User: The target is the acyl carrier protein from Clostridia, possibly one domain of it, and the binder is a nanobody, with both chains numbered sequentially.
Target sequence: MIFEEVRAQIAEVLAVNADEIKMNTRPIEDLNADSLDVVELSVAFERRYGLKLPEDELIDLDTVRDIVNYIERRLAAERAAVLKEMP
Starting nanobody sequence: QVQLQESGGGLVQAGGSLRLSCAVSGSTFSINSMGWYRQAPGKQREFVASIFGDSPTDYRDSVKGRFTISRDNAKNTVYLQMNSLKPEDTAVYYCNAVLSPDGNVRNIKVYWGQGTQVTVSS

Structure prediction before any mutation:
Amino acid sequence: MIFEEVRAQIAEVLAVNADEIKMNTRPIEDLNADSLDVVELSVAFERRYGLKLPEDELIDLDTVRDIVNYIERRLAAERAAVLKEMP
Amino acid sequence: QVQLQESGGGLVQAGGSLRLSCAVSGSTFSINSMGWYRQAPGKQREFVASIFGDSPTDYRDSVKGRFTISRDNAKNTVYLQMNSLKPEDTAVYYCNAVLSPDGNVRNIKVYWGQGTQVTVSS
Repeated sequence: MIFEEVRAQIAEVLAVNADEIKMNTRPIEDLNADSLDVVELSVAFERRYGLKLPEDELIDLDTVRDIVNYIERRLAAERAAVLKEMP
Repeated sequence: QVQLQESGGGLVQAGGSLRLSCAVSGSTFSINSMGWYRQAPGKQREFVASIFGDSPTDYRDSVKGRFTISRDNAKNTVYLQMNSLKPEDTAVYYCNAVLSPDGNVRNIKVYWGQGTQVTVSS
């Protein structure tokens, strides 16, 4: 699920075919994402997931898998906080 | 201050529908996610549905296909459309909102509403 959504966002921002994007794809090295593209991806992911993903953190994520794992860790942390706060 | 207000609960016959709403006021930060939880008498509060950002959703298996969560970010309001209701859906339904003011996962703040009763008669 998150992979499919991340793939769709990358394809839209970089104007590439989503079918060419795999878990091991590297948006900067393989798809030639530039600094403006990274900013646009940061904004797209923030809107989609409600997560602050600063450009400097996103640029350190090498592959699509790294991005997916980061998002999953952030969403899991939110779920854990909700469960801890449950009355 | 941050406040959550649920509405839309009530009594409905089995097979019926209800739509719950939860509006968030007083937030100076973006809301990371919103969700619905429920608690039946004598049971622990359990997850029902959550929505992240503008679209991604998650559901408890027993409500999948019957319940739909949605969000109006302009109004800071989350909705739960409940269809094909069953007596086992009877519970107090609580909404929540998750905020991360500085983006740090260790600084996550969770706010809860006061709950709205849903009763499904057979």

Reply: The structures and binding effects discussed here are all computed estimates, and only experiments could confirm them.

User: Take the first binding loop, CDR1. Any binding penalty from Ser33Tyr?

Reply: Yes, a plain penalty is predicted. Tyrosine swaps a small polar side chain for a large aromatic one. Neither the starting design nor this one has a pose the model trusts, so no contact at position 33 can be read and the cause stays open. Ser33 is kept.

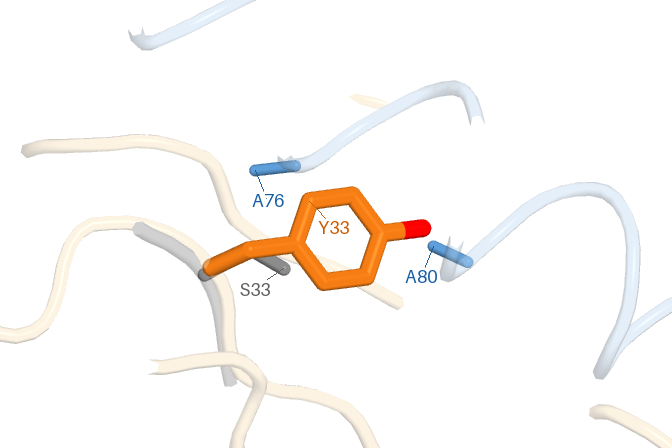
Close-up of the Ser33Tyr replacement, with the old side chain gray, the new one orange, and target residues Ala76 and Ala80 blue. The close-ups each come from a single predicted structure, whose polar contacts are dashed; a bond that most other predictions lack is treated as absent in the text.

User: In CDR2, the second loop, in which direction does Asp54Ile push binding?

Reply: Nowhere, by the prediction; it stays about level. The replacement trades a negative charge for a greasy, branched side chain, yet the model again offers no reliable pose before or after. The contacts can't say whether residue 54 faces the target. With no gain to show, Asp54 stays.

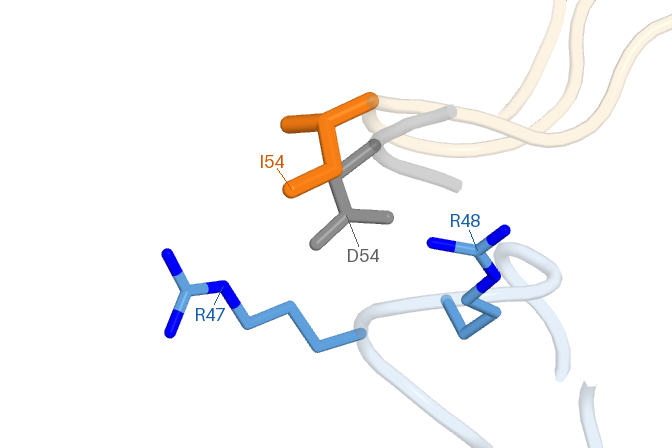
Close-up of the Asp54Ile replacement near target residues Arg47 and Arg48.

User: Now two changes together in CDR3, the third loop. Tell me if Gly103Arg with Val110Met compromises binding.

Reply: Yes, the pair is predicted to weaken it plainly. Gly103Arg adds a long, charged side chain where there was none, and Val110Met puts a longer, more flexible greasy side chain in place of a compact one. They were changed together and no dependable pose shows either, so the loss can't be assigned to one of them. Both are dropped.

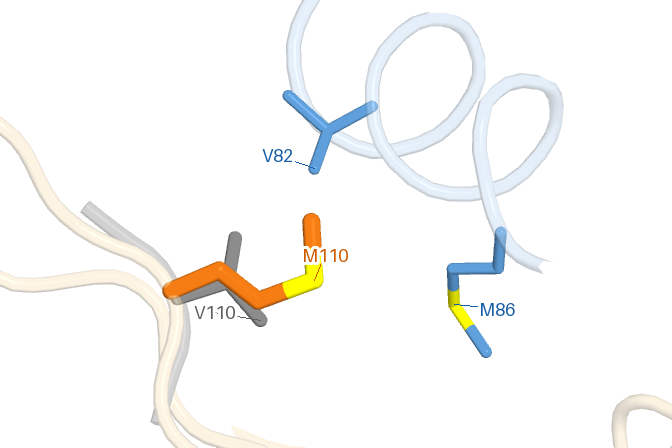
Close-up of the Val110Met replacement, made together with Gly103Arg, near target residues Val82 and Met86.

User: Still working from the starting sequence, would Ser100Lys in CDR3 disrupt binding to the target?

Reply: No, it is predicted to enhance binding by a large margin. The model had no clear placement for Ser100. Lys100 has one: its side chain hydrogen-bonds to the backbone of the target's Gly50, lies against Glu78 and forms a salt bridge with it. A likely reason is that lysine brings the reach and positive charge to pair with an acidic residue, which serine lacks. Lys100 is carried forward in the best design so far.

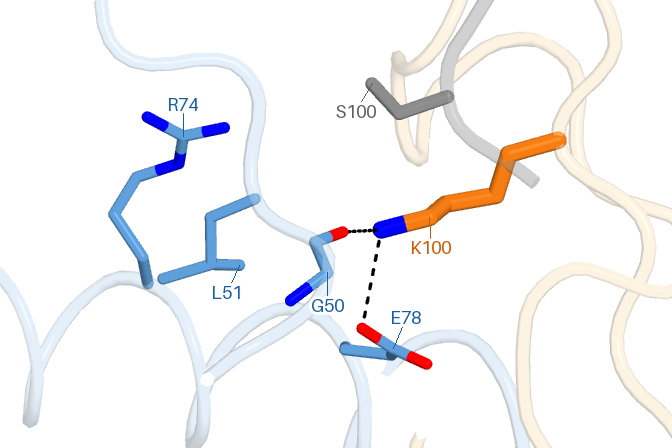
Close-up of the Ser100Lys replacement near target residues Gly50, Leu51, Arg74 and Glu78.

User: Any binding penalty from Lys100Asn, at that same position?

Reply: Yes, a plain one is expected. Asn100 makes no lasting contact with the target, so the salt bridge to Glu78 and the hydrogen bond to Gly50 both go. Other binder contacts disappear too: Phe52 against Arg47, Ser55 against Arg48, and Val105 against Glu78. Asparagine is polar but shorter and uncharged, which probably explains why it can't stand in for lysine. Lys100 stays.

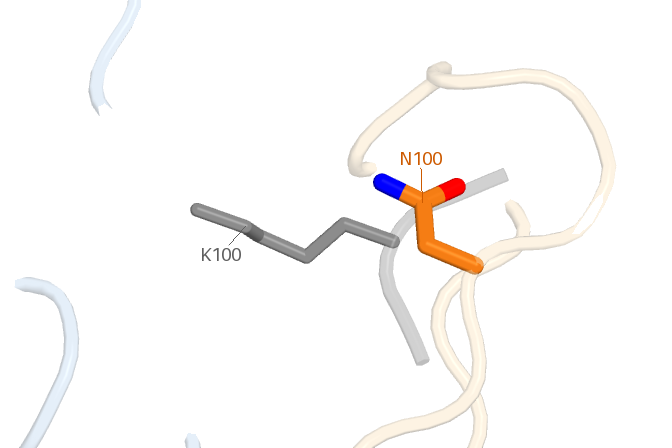
Close-up of the Lys100Asn replacement, where no target residue is close enough to be drawn.

User: Two positions along, in which direction does Asp102Asn push binding?

Reply: Sharply downward, the model predicts. Asp102 only grazes the target's Lys52, and Asn102 loses even that. Meanwhile the binder's Phe52 leaves Arg47 and rests on Leu75 instead. Removing a negative charge near a lysine may contribute, but so slight a contact hardly accounts for so large a drop. Asp102 is retained.

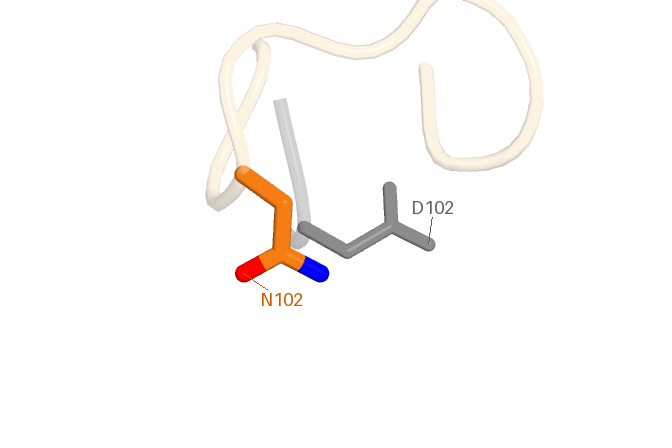
Close-up of the Asp102Asn replacement, where no target residue is close enough to be drawn.

User: Back in CDR2, tell me if Pro56Glu compromises binding.

Reply: Yes, severely, according to the prediction. Pro56 sits at the edge of the target's Arg48, touching it only lightly. With Glu56 the model no longer settles on a pose. Opposite charges might have been expected to attract here, but that evidently doesn't rescue the design, and without a pose the contacts can't show why. Proline remains.

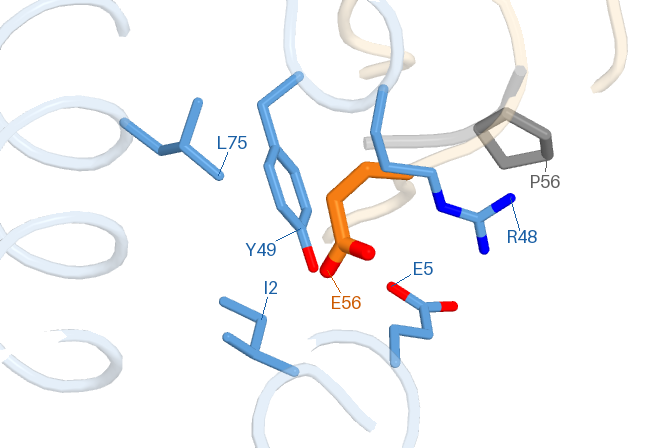
Close-up of the Pro56Glu replacement near target residues Ile2, Glu5, Arg48, Tyr49 and Leu75.

User: Perhaps a greasy side chain fares differently there. Would Pro56Ile disrupt binding to the target?

Reply: Yes, a large loss is predicted again. Isoleucine has no charge, yet it too leaves the model without a credible pose, and the light touch on Arg48 can no longer be seen. As both a charged and a greasy replacement fail, proline itself may matter here, possibly because its ring makes the loop more rigid. Pro56 stays in the best design so far.

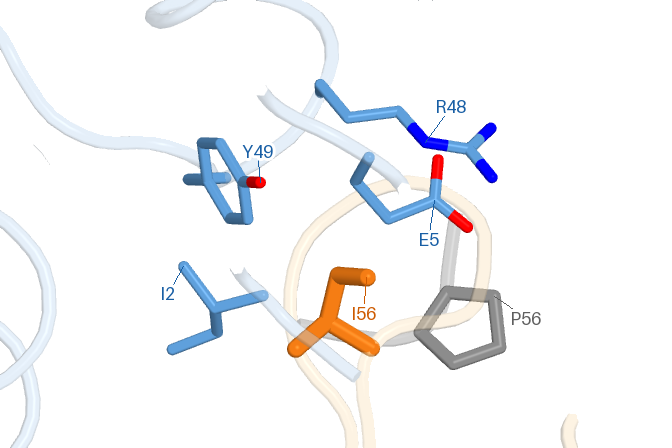
Close-up of the Pro56Ile replacement near target residues Ile2, Glu5, Arg48 and Tyr49.

User: Next, a pair beside Lys100 in CDR3. Any binding penalty from Val98Phe with Leu99Lys?

Reply: None; the pair is a predicted bonus, and a plain one. Val98 only brushed Glu78 and Val82, while Phe98 lies firmly against both. Position 99 has no steady target contact as either leucine or lysine. Nearby, Lys100 adds a hydrogen bond to the backbone of Tyr49 and contact with Gly50, and Ile108 reaches Val82, though Phe52 leaves Arg47. The larger aromatic surface at 98 is a plausible contributor, but the two changes were never separated. Both Phe98 and Lys99 are carried forward.

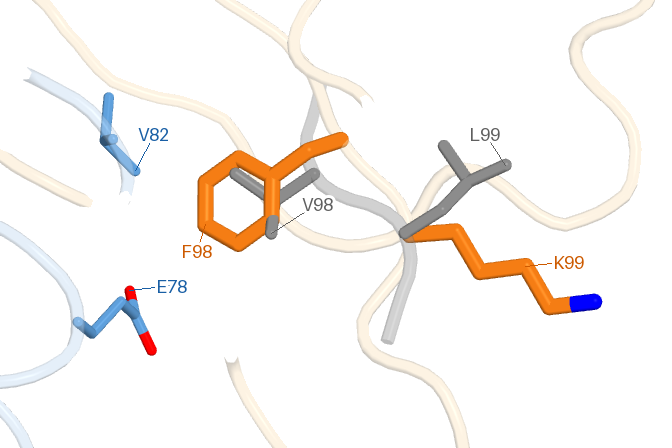
Close-up of the Val98Phe and Leu99Lys replacements near target residues Glu78 and Val82.

User: On that new background, in which direction does Pro56Arg with Asp58Leu push binding?

Reply: Far downward, by the prediction. Beforehand, the backbone of Pro56 hydrogen-bonds to the target's Arg48, and Asp58 forms a salt bridge with Arg79. Afterward, neither residue can be placed with confidence. Leucine can't form that salt bridge, and Arg56 brings a positive charge close to Arg48, so either could hurt; the pair doesn't reveal which does. Pro56 and Asp58 both stay.

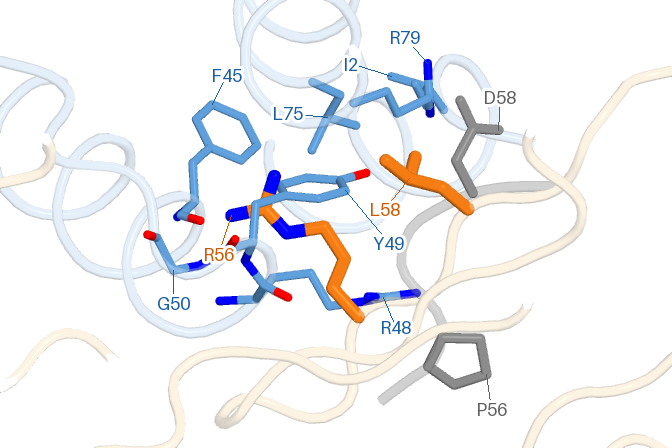
Close-up of the Pro56Arg and Asp58Leu replacements, laid onto the earlier design's pose, near target residues Ile2, Phe45, Arg48, Tyr49, Gly50, Leu75 and Arg79.

User: At the start of CDR3, tell me if Asn96Lys compromises binding.

Reply: Yes, it is predicted to do so heavily. Asn96 lightly touches the target's Val82, and with Lys96 the confident pose vanishes. A longer, charged side chain is probably a poor neighbor for greasy Val82, though the original contact is too faint to explain the whole fall. Asn96 is kept.

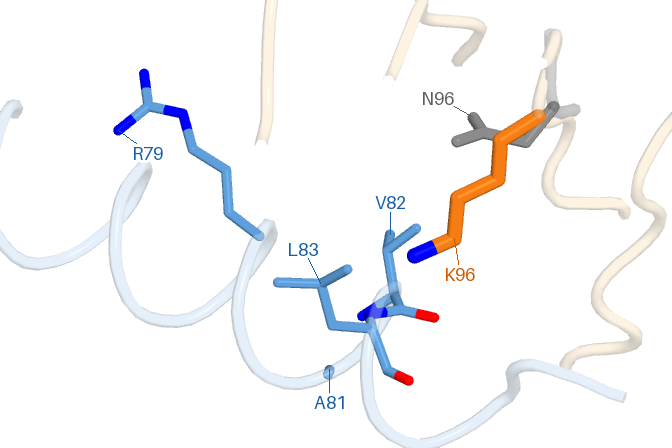
Close-up of the Asn96Lys replacement, laid onto the earlier design's pose, near target residues Arg79, Ala81, Val82 and Leu83.

User: Glutamine is longer than asparagine. Would Lys100Gln disrupt binding to the target?

Reply: Yes, and the predicted loss is large. In the best design so far, Lys100 hydrogen-bonds to the backbone of Tyr49 and Gly50, packs against Gly50 and Glu78, and holds its salt bridge with Glu78. Gln100 leaves no trustworthy pose. Glutamine is polar but uncharged, so it can't form that salt bridge, the likeliest reason that it fails as asparagine did. Lysine stays.

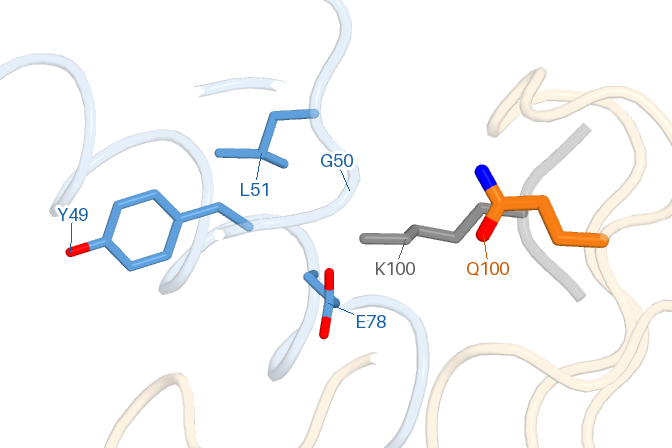
Close-up of the Lys100Gln replacement, laid onto the earlier design's pose, near target residues Tyr49, Gly50, Leu51 and Glu78.

User: Pro56Ile can be tried again now that Phe98 and Lys99 are in place. Any binding penalty this time?

Reply: Yes, a heavy one is predicted, as before. This time the backbone of Pro56 starts out hydrogen-bonded to Arg48, and with Ile56 the pose is again lost. The changed CDR3 doesn't make isoleucine acceptable, which fits the idea that the loop depends on proline's rigidity. Pro56 remains.

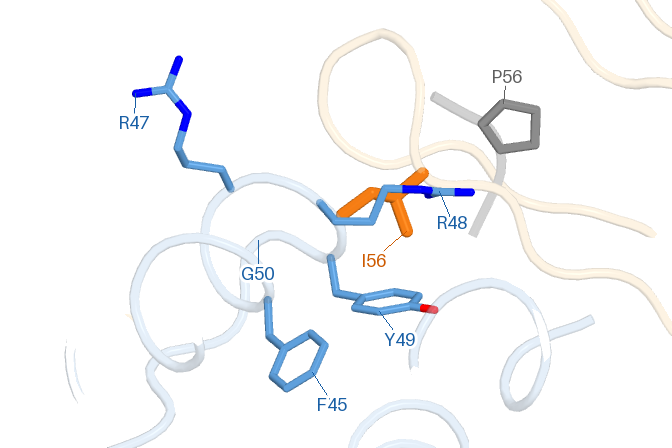
Close-up of the Pro56Ile replacement on the later background, laid onto the earlier design's pose, near target residues Phe45, Arg47, Arg48, Tyr49 and Gly50.

User: Two residues further along CDR2, in which direction does Asp58Gln push binding?

Reply: Upward, with a plain predicted gain. Asp58's salt bridge with Arg79 gives way to a hydrogen bond from Gln58 to the same arginine, and Gln58 also lies against Ile2 and Leu75. Phe52 regains Arg47, while Lys100 gives up Tyr49 and its packing on Gly50, and Ile108 leaves Val82. The longer, uncharged side chain probably suits a spot that mixes greasy residues with an arginine. Gln58 joins the best design so far.

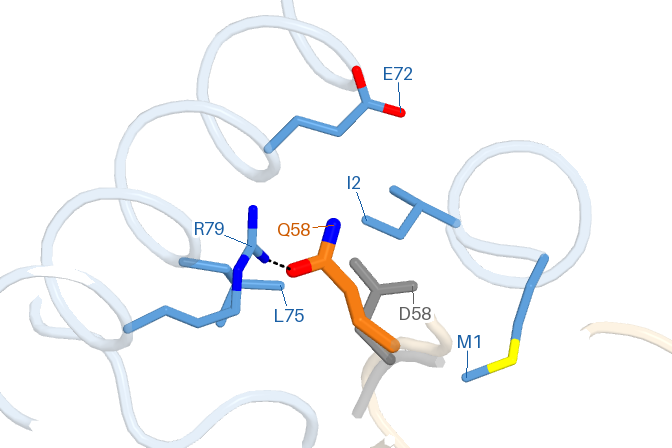
Close-up of the Asp58Gln replacement near target residues Met1, Ile2, Glu72, Leu75 and Arg79.

User: Right beside it, tell me if Tyr59Arg compromises binding.

Reply: Yes, the model expects a large loss. Tyr59 rests on the target's Met1; Arg59 finds no steady partner, and the whole pose shifts. Phe52 loses Arg47, Gln58 loses Ile2, and Lys100 loses its hydrogen bond to Gly50. Swapping an aromatic ring for a charged chain likely forfeits the greasy contact with methionine. Tyr59 is kept.

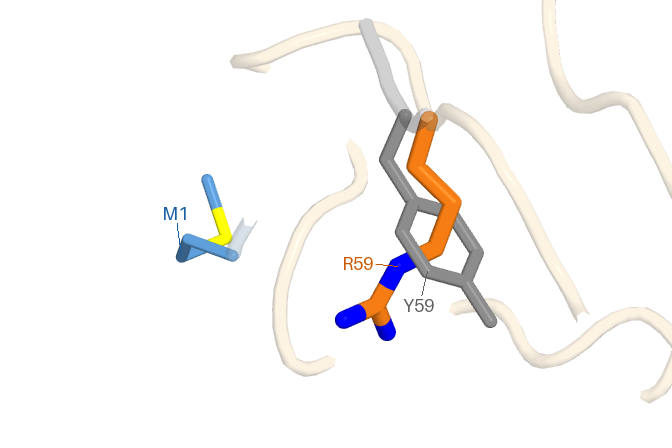
Close-up of the Tyr59Arg replacement near target residue Met1.

User: Back to position 102 in CDR3. Would Asp102Arg disrupt binding to the target?

Reply: Yes, a plain loss is predicted. Arg102 still only skims Lys52, as Asp102 does, but now two positive charges are neighbors, which may be unfavorable. Elsewhere, Lys100 exchanges its hydrogen bond to Gly50 for one to Tyr49 while packing on Gly50, and Val105 reaches Ala77; Phe52 loses Arg47 and Gln58 loses Ile2. Asp102 stays.

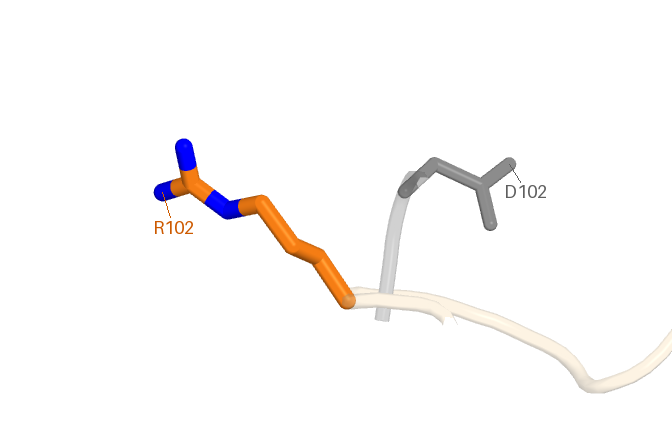
Close-up of the Asp102Arg replacement, where no target residue is close enough to be drawn.

User: Late in CDR3, any binding penalty from Val110Leu?

Reply: Yes, a large one is predicted, even though Leu110 touches the same target residues as Val110, Val82 and Glu85. The differences appear elsewhere: Gln58 loses Ile2, and Lys100 shifts from Gly50's backbone to Tyr49's, packing on Gly50 rather than Glu78. Leucine's extra bulk may disturb the fit, but the local contacts don't explain the size of the drop. Val110 stays.

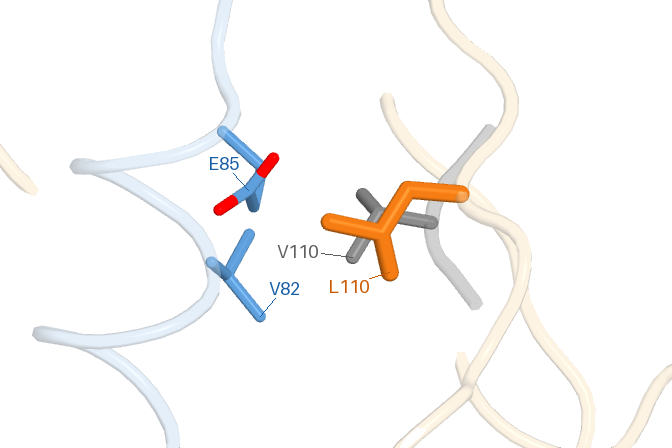
Close-up of the Val110Leu replacement near target residues Val82 and Glu85.

User: Which design finishes best, and what does it carry?

Reply: The best is the one with Asp58Gln, Val98Phe, Leu99Lys and Ser100Lys together. It is predicted to bind far better than the starting design, though its modelled interface earns only moderate confidence.
Final nanobody sequence: QVQLQESGGGLVQAGGSLRLSCAVSGSTFSINSMGWYRQAPGKQREFVASIFGDSPTQYRDSVKGRFTISRDNAKNTVYLQMNSLKPEDTAVYYCNAFKKPDGNVRNIKVYWGQGTQVTVSS

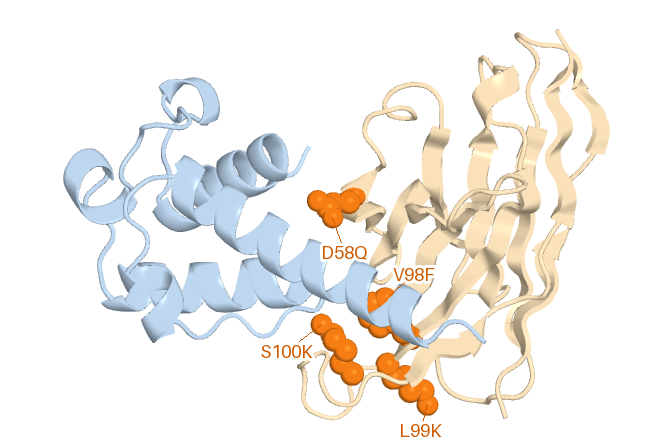
The whole final complex, with the target pale blue, the binder pale orange, and the side chains that differ from the start shown as orange spheres.

User: So what does this target want from a binder?

Reply: The predictions favor a long, positively charged side chain at 100, where lysine meets Glu78 and the Gly50 backbone; serine, asparagine and glutamine all fare worse. At 58 they favor glutamine, which bonds to Arg79 while lying against Ile2 and Leu75. Aspartate is weaker there, and leucine was tried only alongside Pro56Arg.

The target's greasy helix end, around Val82, Leu83 and Met86, calls for greasy or aromatic partners. Tyr37, Val110 and Trp112 supply them, and Phe98 adds to them, though its benefit was never separated from Lys99's. Phe52 covers Arg47, Tyr49 and Gly50, and Tyr59 covers Met1, where an aromatic ring is favored over arginine.

What to avoid is disturbing the positions that already fit. Proline is favored at 56 over glutamate and isoleucine, and over arginine in a paired test. Asparagine is favored over lysine at 96, and aspartate over asparagine or arginine at 102, for reasons the contacts only partly show. At 110, compact valine is favored over leucine; methionine also lost, but together with Gly103Arg.